The target is the bacterial small ribosomal subunit protein bS20.

Target sequence: MATHKSALKRHRQNLKRRERNRQVKGGIRKGAKRVRMAVEAGDIELAQEWLAITIKRLDKAAEKGVIHKNNAARRKSRLTRLVNQAAAAQAQ

Starting minibinder sequence: GAEEIDAEATLPRLEGRVQKVPVEARADDGRVLEIRALYLDDDGSLSVLGRLYQEDERGRRTRRRAVFIEAPLDPDRPEATLRLRARPEAAD

Predicted complex (target, then binder):
Amino acid sequence: MATHKSALKRHRQNLKRRERNRQVKGGIRKGAKRVRMAVEAGDIELAQEWLAITIKRLDKAAEKGVIHKNNAARRKSRLTRLVNQAAAAQAQ
Amino acid sequence: GAEEIDAEATLPRLEGRVQKVPVEARADDGRVLEIRALYLDDDGSLSVLGRLYQEDERGRRTRRRAVFIEAPLDPDRPEATLRLRARPEAAD
């Protein structure tokens, strides 16, 4: 049975965790958007740079339990395919 | 944290939703903003995708970071000098 002090501590920790998770998810969303923007601009070099950044953010989020590892893997695969397809098209 | 850059560049008129723009802007503090693409966001704001460098007195560029900058769009002055005051969101 939790004490009053234990319940308050748990509540404060939950608020901190929610804020961290929101920032992490926001960073993933922004990274993915920038990959797509760079691909749309035809700038494959910049798209690859933002892809690497976004992959790192997805991996960290999965390690911290912010997103499920299967979710992270699916998002990485989708973004990587997008960039690779654009790179292949430009290399012709 | 986020950092700001105060640099000046002349940007071409945006002729569509996205346009490659190989332009450099130099800040007084030795940073160089390599502008690579302009992107018109869904809310009408202008997004600048590029890279940020530190340039030393010998012309060497270090601390390369991919950056994303949002700036207000001025529809009446597309070829005018644009002063960029933005917080680069670089990889860490």

Nothing here comes from an experiment: the structures and all effects on binding are a model's predictions.

## Trial 1: R36H + D41N + F68W

In the starting design, the first reference, binder Arg36 forms salt bridges with target Asp43 and Glu45 and rests against Leu46. Binder Asp41 pairs with target Lys33, and binder Phe68 lies against target Arg34, Met37 and Trp50.

The variant underperforms in silico and is dropped. The model cannot place it reliably, so no new contacts can be read. Lost charge pairing is a plausible cause.

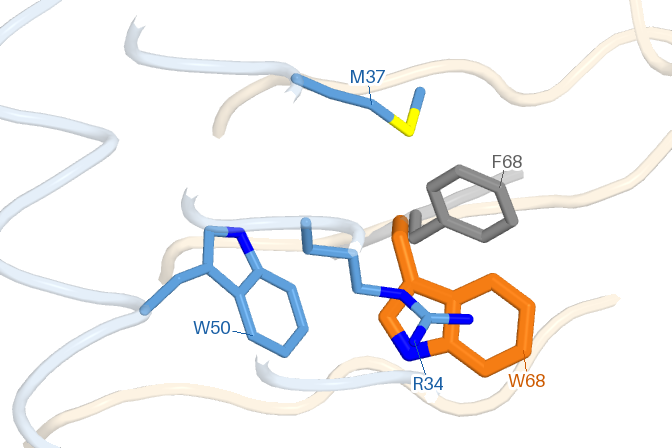
F68W beside target Arg34, Met37 and Trp50, with the old side chain gray, the new one orange and target residues blue. Here and below, any dashes link polar atoms that lie close in one sampled model; the text goes by what most predictions agree on, which may be fewer bonds.

## Trial 2: K20R + L49H + F68I

Binder loop residue Lys20 grazes target Ala41 and Gly42. From the binder's strands, Leu49 meets target Met37 and Ala38, and Phe68 meets target Arg34, Met37 and Trp50.

Predicted binding is essentially unchanged, and the reference stays. Arg20 hydrogen-bonds to the backbone of target Gly42 and contacts Asp43, but His49 loses target Ala38 and Ile68 loses target Met37. Gains and losses may cancel.

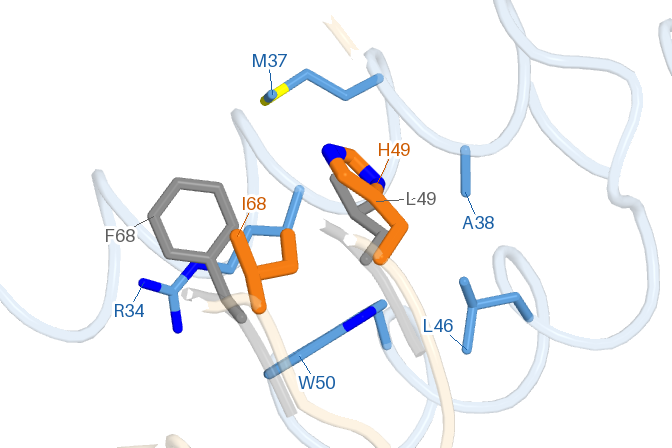
L49H + F68I with target Arg34, Met37, Ala38, Leu46 and Trp50.

## Trial 3: Y39R

Tyr39, on the binder's third strand, leans on target Met37. Arginine here is predicted to boost binding, and the variant becomes the reference.

Arg39 sits near target Lys33, a like charge, so its own contacts do not explain the gain. Elsewhere, binder Val18, Arg51 and Ala91 pick up target Met37, Leu46 and Trp50, respectively, while other contacts lapse, including binder Arg17's salt bridge to target Glu40. The benefit may come from the interface resettling.

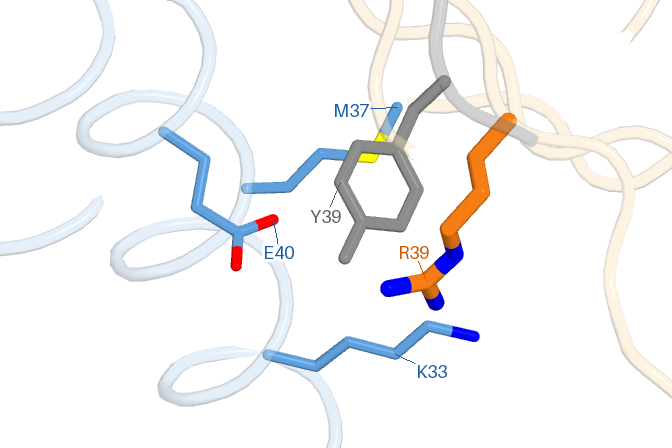
Y39R with target Lys33, Met37 and Glu40.

## Trial 4: V18M + E89L + A91S

These positions lie in binder loops. Val18 nestles against target Met37, Glu40 and Ala41, Glu89 pairs with target Arg34 and Arg57, and Ala91 contacts target Trp50.

The result is expected to be a weaker binder and is not kept. Met18 retains only target Met37, and neither Leu89 nor Ser91 holds a lasting contact. Binder Asp92 takes over the pairing with target Arg34, apparently too little to offset the losses.

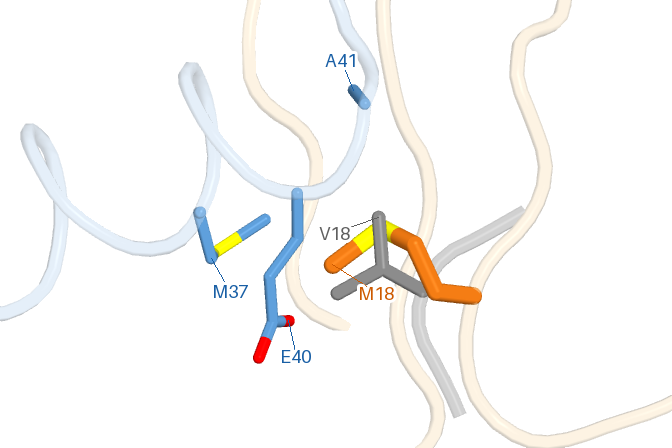
V18M with target Met37, Glu40 and Ala41.

## Trial 5: E15R + L38V + S47N

Binder loop residue Glu15 has no stable partner on the target. On the binder's strands, Leu38 skims target Met37 and Ser47 sits against it.

The variant performs on a par with the reference in silico and does not replace it. Each new residue repeats its predecessor's contact pattern, which suggests that these positions tolerate some variation.

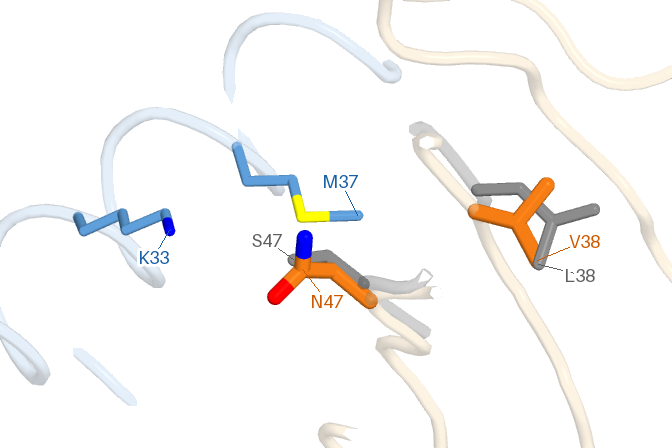
S47N + L38V near target Lys33 and Met37.

## Trial 6: V67Y

Val67, on the binder's sixth strand, only brushes target Trp50. Tyrosine is predicted to diminish binding, so valine stays.

The larger ring engages Trp50 no better. Binder Ala66 gains contact with that tryptophan while Ala91 loses it, an exchange that leaves the decline unexplained.

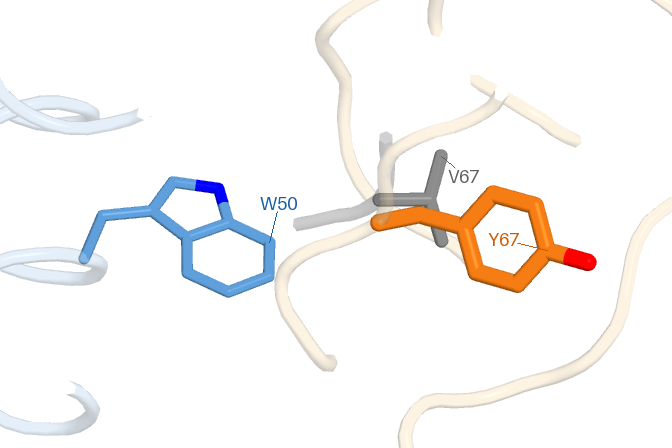
V67Y beside target Trp50.

## Trial 7: K20R + R51L + A66P

Binder Lys20 lies at the edge of target Ala41 and Gly42. Arg51, on the binder's fourth strand, pairs with target Glu45 and Glu49 and contacts Leu46. Binder Ala66 only just reaches target Leu46, Glu49 and Trp50.

This combination outperforms the reference in silico, and all three changes carry forward. Arg20 lies against target Ala41 and Asp43 and hydrogen-bonds to the Gly42 backbone. Leu51 gives up the salt bridges but keeps target Leu46, and Pro66 settles against target Trp50. Leucine and proline plausibly suit this hydrophobic patch. K20R brought no net gain with its partners in trial 2, and no single change can be credited here.

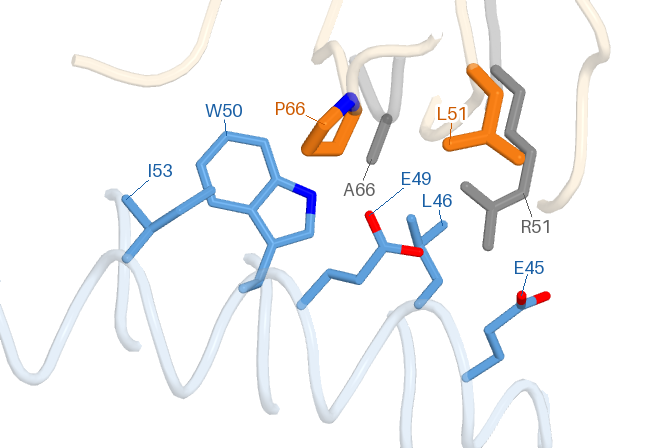
R51L + A66P with target Glu45, Leu46, Glu49, Trp50 and Ile53.

## Trial 8: E24P + V48A + E55R

None of these binder strand residues is in sustained contact with the target. By the model, the variant is less likely to bind, and it is set aside.

Ala48 now grazes target Met37, while binder Arg36 slips off target Leu46. The contacts explain little. Proline lacks a backbone amide hydrogen and alanine is smaller than valine, so the binder's own sheet may be disturbed.

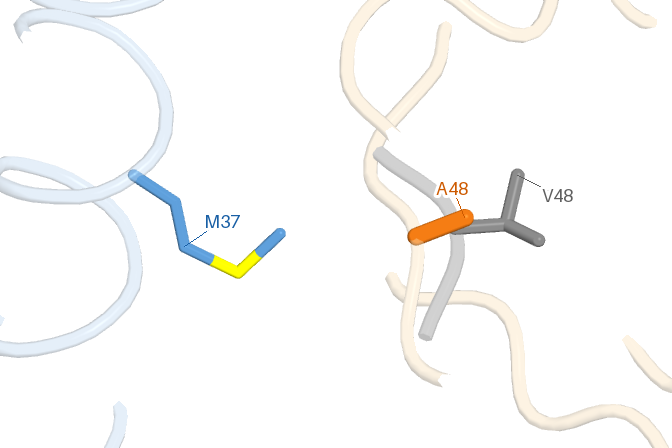
V48A near target Met37.

## Trial 9: R20K + R64P + E89R

In the binder's loops, Arg20 engages target Ala41, Gly42 and Asp43, Arg64 pairs with target Glu45 and Glu49, and Glu89 pairs with target Lys30 and Arg34.

The changes are predicted to diminish binding sharply and are discarded. Lys20 loses the backbone hydrogen bond, Pro64 holds no contact, and Arg89 merely skims target Trp50, Ile53 and Arg57. Removing salt bridges to both the acidic and the basic patch probably contributes.

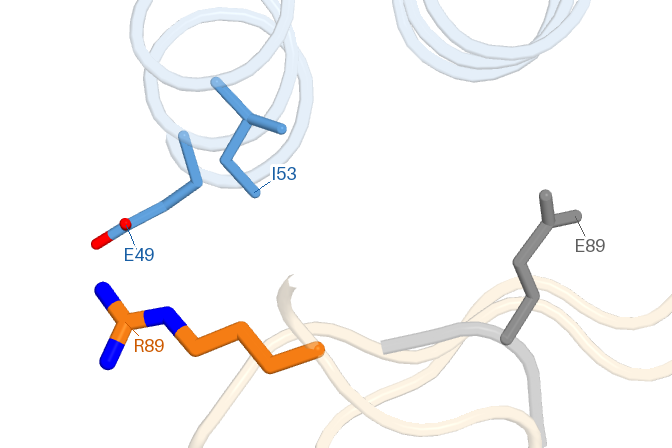
E89R with target Glu49 and Ile53, the old binder superimposed on the new pose.

## Trial 10: R36N + A37W + L49Y

Binder Arg36 engages target Asp43, Glu45 and Leu46, and binder Ala37 lightly meets target Met37 and Ala41. Binder Leu49 sits centrally, among target Arg34, Met37, Ala38, Leu46 and Trp50.

This design is expected to be a much weaker binder, and the reference stands. No trustworthy pose emerges. Two large rings may crowd the center just as the salt bridges from position 36 are removed.

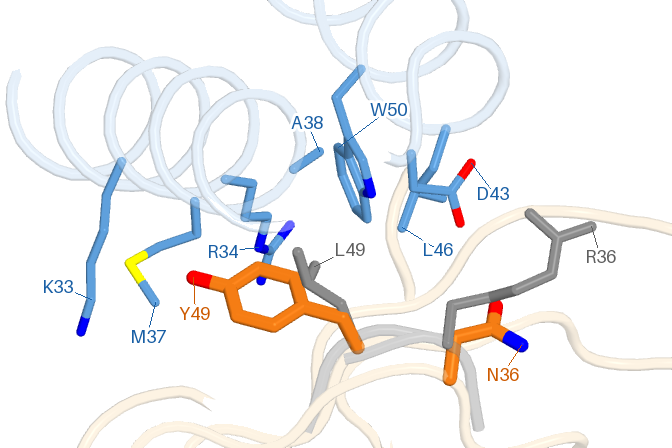
L49Y + R36N with target Lys33, Arg34, Met37, Ala38, Asp43, Leu46 and Trp50.

## Trial 11: R64E + E89D + D92E

All three binder loop residues form salt bridges: Arg64 with target Glu45 and Glu49, Glu89 with target Lys30 and Arg34, and Asp92 with target Arg57.

In silico the variant underperforms, and it is not adopted. Asp89 pairs with target Arg34 and Arg57, and Glu92 keeps the latter, but Glu64 loses both partners. Repulsion from the target's glutamates is a likely cost, even though binder Arg63 steps in to pair with them. Some hydrophobic contact also goes, including binder Leu49's with target Trp50.

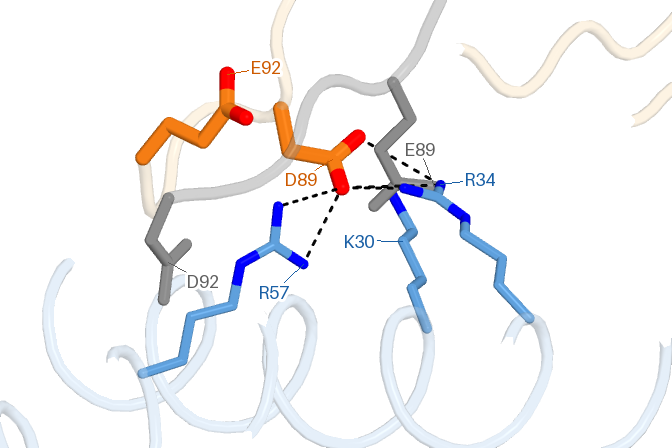
E89D + D92E with target Lys30, Arg34 and Arg57, the old binder superimposed on the new pose.

## Trial 12: R20F + R39V + G50R

Binder Arg20 holds the target's Ala41 to Asp43 stretch, and binder Arg39 lies near target Lys33. Gly50, on the binder's fourth strand, brushes target Leu46.

The model finds this variant far less likely to bind, so it is dropped. Its placement is too uncertain to give contacts. Phenylalanine cannot make arginine's side-chain hydrogen bonds, and a long residue may not fit at position 50.

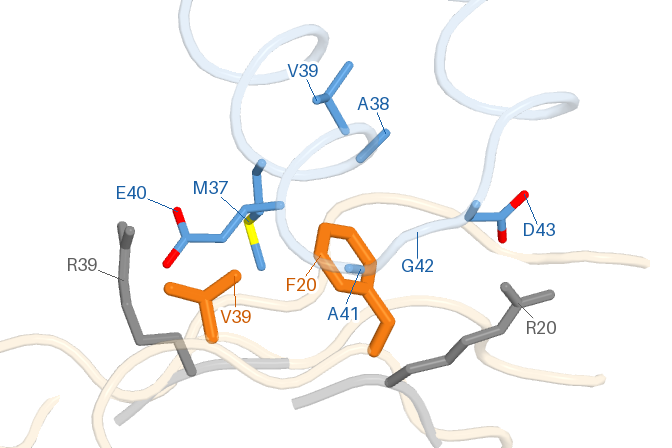
R20F + R39V with target Met37 through Asp43, the variant overlaid on the earlier design's pose.

## Trial 13: P22R + D41N + E79A

Pro22 and Glu79 lie in binder loops and Asp41 on the third strand. In the reference, none keeps a regular contact with the target.

Together the changes are predicted to boost binding, giving a new reference. The new residues also stay clear of the target, so direct contacts do not account for this. Binder Arg39 is no longer close to target Lys33, which may relieve repulsion, although binder Arg20 loses target Asp43.

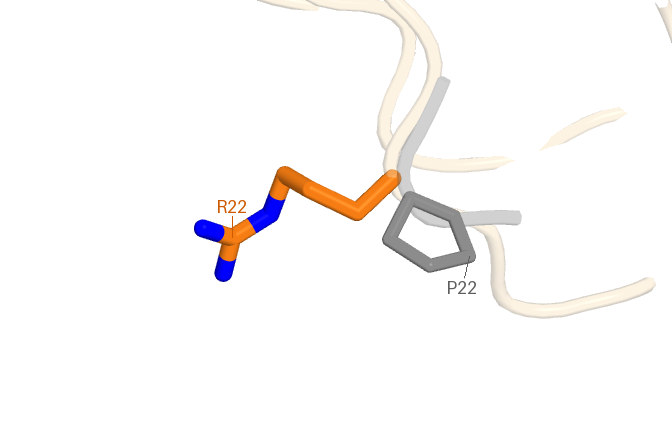
P22R, with no target residue near enough to draw.

## Trial 14: S47A + R64Y + E89L

Binder Ser47 grazes target Met37, and binder Arg64 bridges target Glu45 and Glu49. Binder Glu89 now rests on target Ile53 and has a backbone hydrogen bond with target Arg57.

A weaker binder is expected, and the reference is retained. Ala47 remains peripheral, while Tyr64 and Leu89 make only glancing contacts. Uncharged side chains probably suit these charged surroundings poorly.

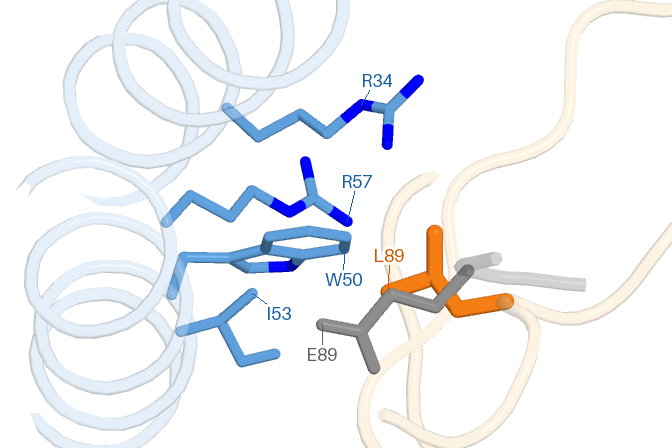
E89L with target Arg34, Trp50, Ile53 and Arg57.

## Trial 15: R36N

Binder Arg36 pairs with target Asp43 and Glu45 and lies along Leu46. On its own, R36N is predicted to diminish binding, so arginine stays.

Asn36 scarcely reaches target Asp43 and Leu46, and both salt bridges vanish. This isolated change suggests that length and positive charge matter here. The decline is smaller than in trial 10, implying that A37W, L49Y or both add a further cost there.

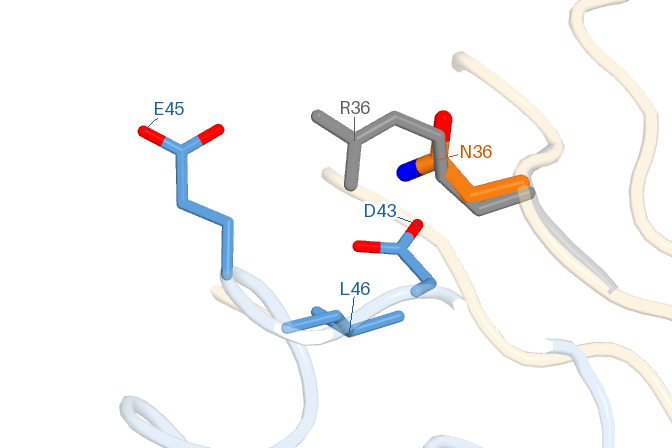
R36N with target Asp43, Glu45 and Leu46.

## Trial 16: V18I + R22P + D74Y

Binder Val18 contacts target Met37, Glu40 and Ala41, while binder loop residues Arg22 and Asp74 have no lasting target partners.

The variant underperforms in silico and is left behind. Ile18 keeps valine's partners, and Pro22 and Tyr74 gain none. Binder Arg20 trades target Ala41 for Asp43. The contacts give no clear cause, though reversing P22R from trial 13 may play a part.

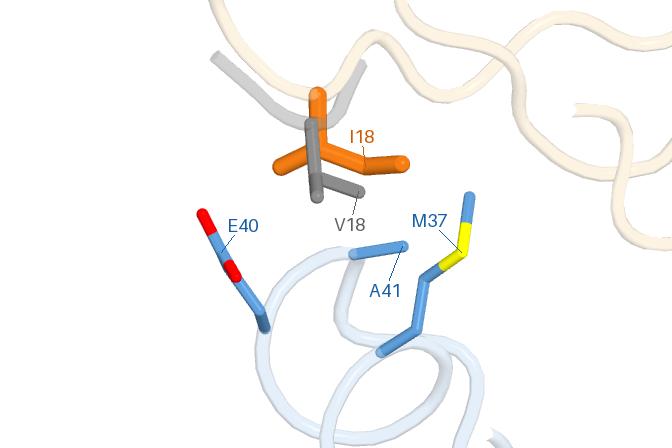
V18I with target Met37, Glu40 and Ala41.

## Trial 17: R20S + G50Q + R64Y

Binder Arg20 contacts target Ala41 and the Gly42 backbone, binder Gly50 skims target Leu46, and binder Arg64 pairs with target Glu45 and Glu49.

By the model, binding is much less likely, and the reference holds. No reliable complex is predicted. Losing both arginines' polar contacts is a reasonable explanation, perhaps compounded by crowding at position 50.

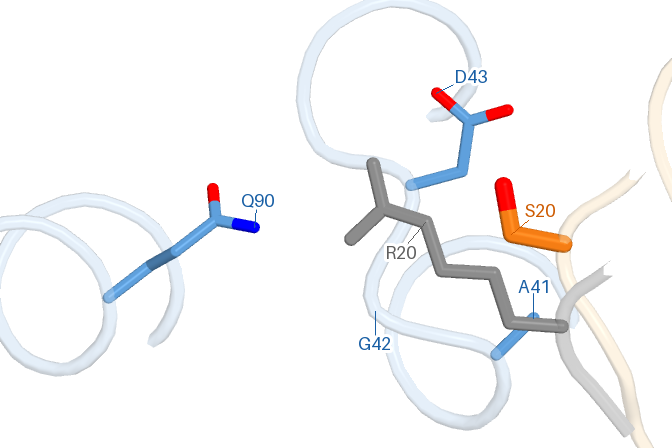
R20S with target Ala41, Gly42, Asp43 and Gln90.

## What the target wants from a binder

The best design is that of trial 13, carrying K20R + P22R + Y39R + D41N + R51L + A66P + E79A. It is expected to be a far stronger binder than the start, and its interface is modelled with confidence.

Final sequence: GAEEIDAEATLPRLEGRVQRVRVEARADDGRVLEIRALRLNDDGSLSVLGLLYQEDERGRRTRRRPVFIEAPLDPDRPAATLRLRARPEAAD

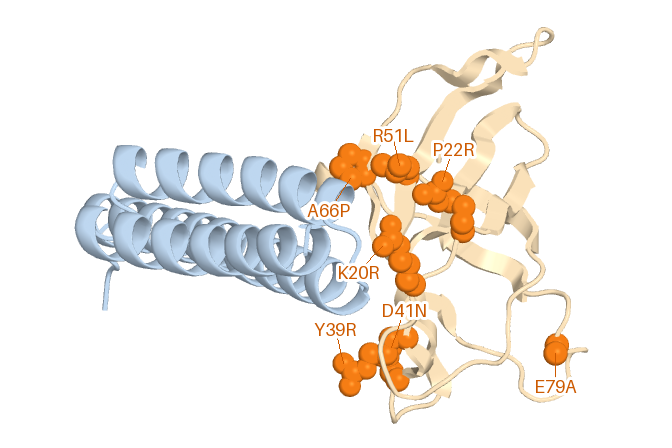
The final complex, target pale blue and binder pale orange, with side chains that differ from the start as orange spheres.

The predictions favor a hydrophobic center of modestly sized side chains. Binder Leu49 spans the target surface from Arg34 and Met37 to Leu46 and Trp50. Around it, binder Val18 covers target Met37 and Ala41, Leu51 meets target Leu46, Pro66 meets target Trp50, and Phe68 lies against target Arg34.

At the rim they favor binder arginines: Arg36 for target Asp43 and Glu45, Arg64 for target Glu45 and Glu49, and Arg20 for the target's Gly42 backbone. Of these, only Arg36 is tested alone. Glutamate is preferred at binder position 89, near target Ile53 and Arg57, and arginine is favored over tyrosine at 39, apparently indirectly.

The predictions disfavor removing the rim arginines, replacing binder Glu89 or Val18, putting tyrosine at 67, and adding bulk at binder positions 37, 49 and 50. Most of these warnings come from combined changes, so the cost at any one position remains uncertain.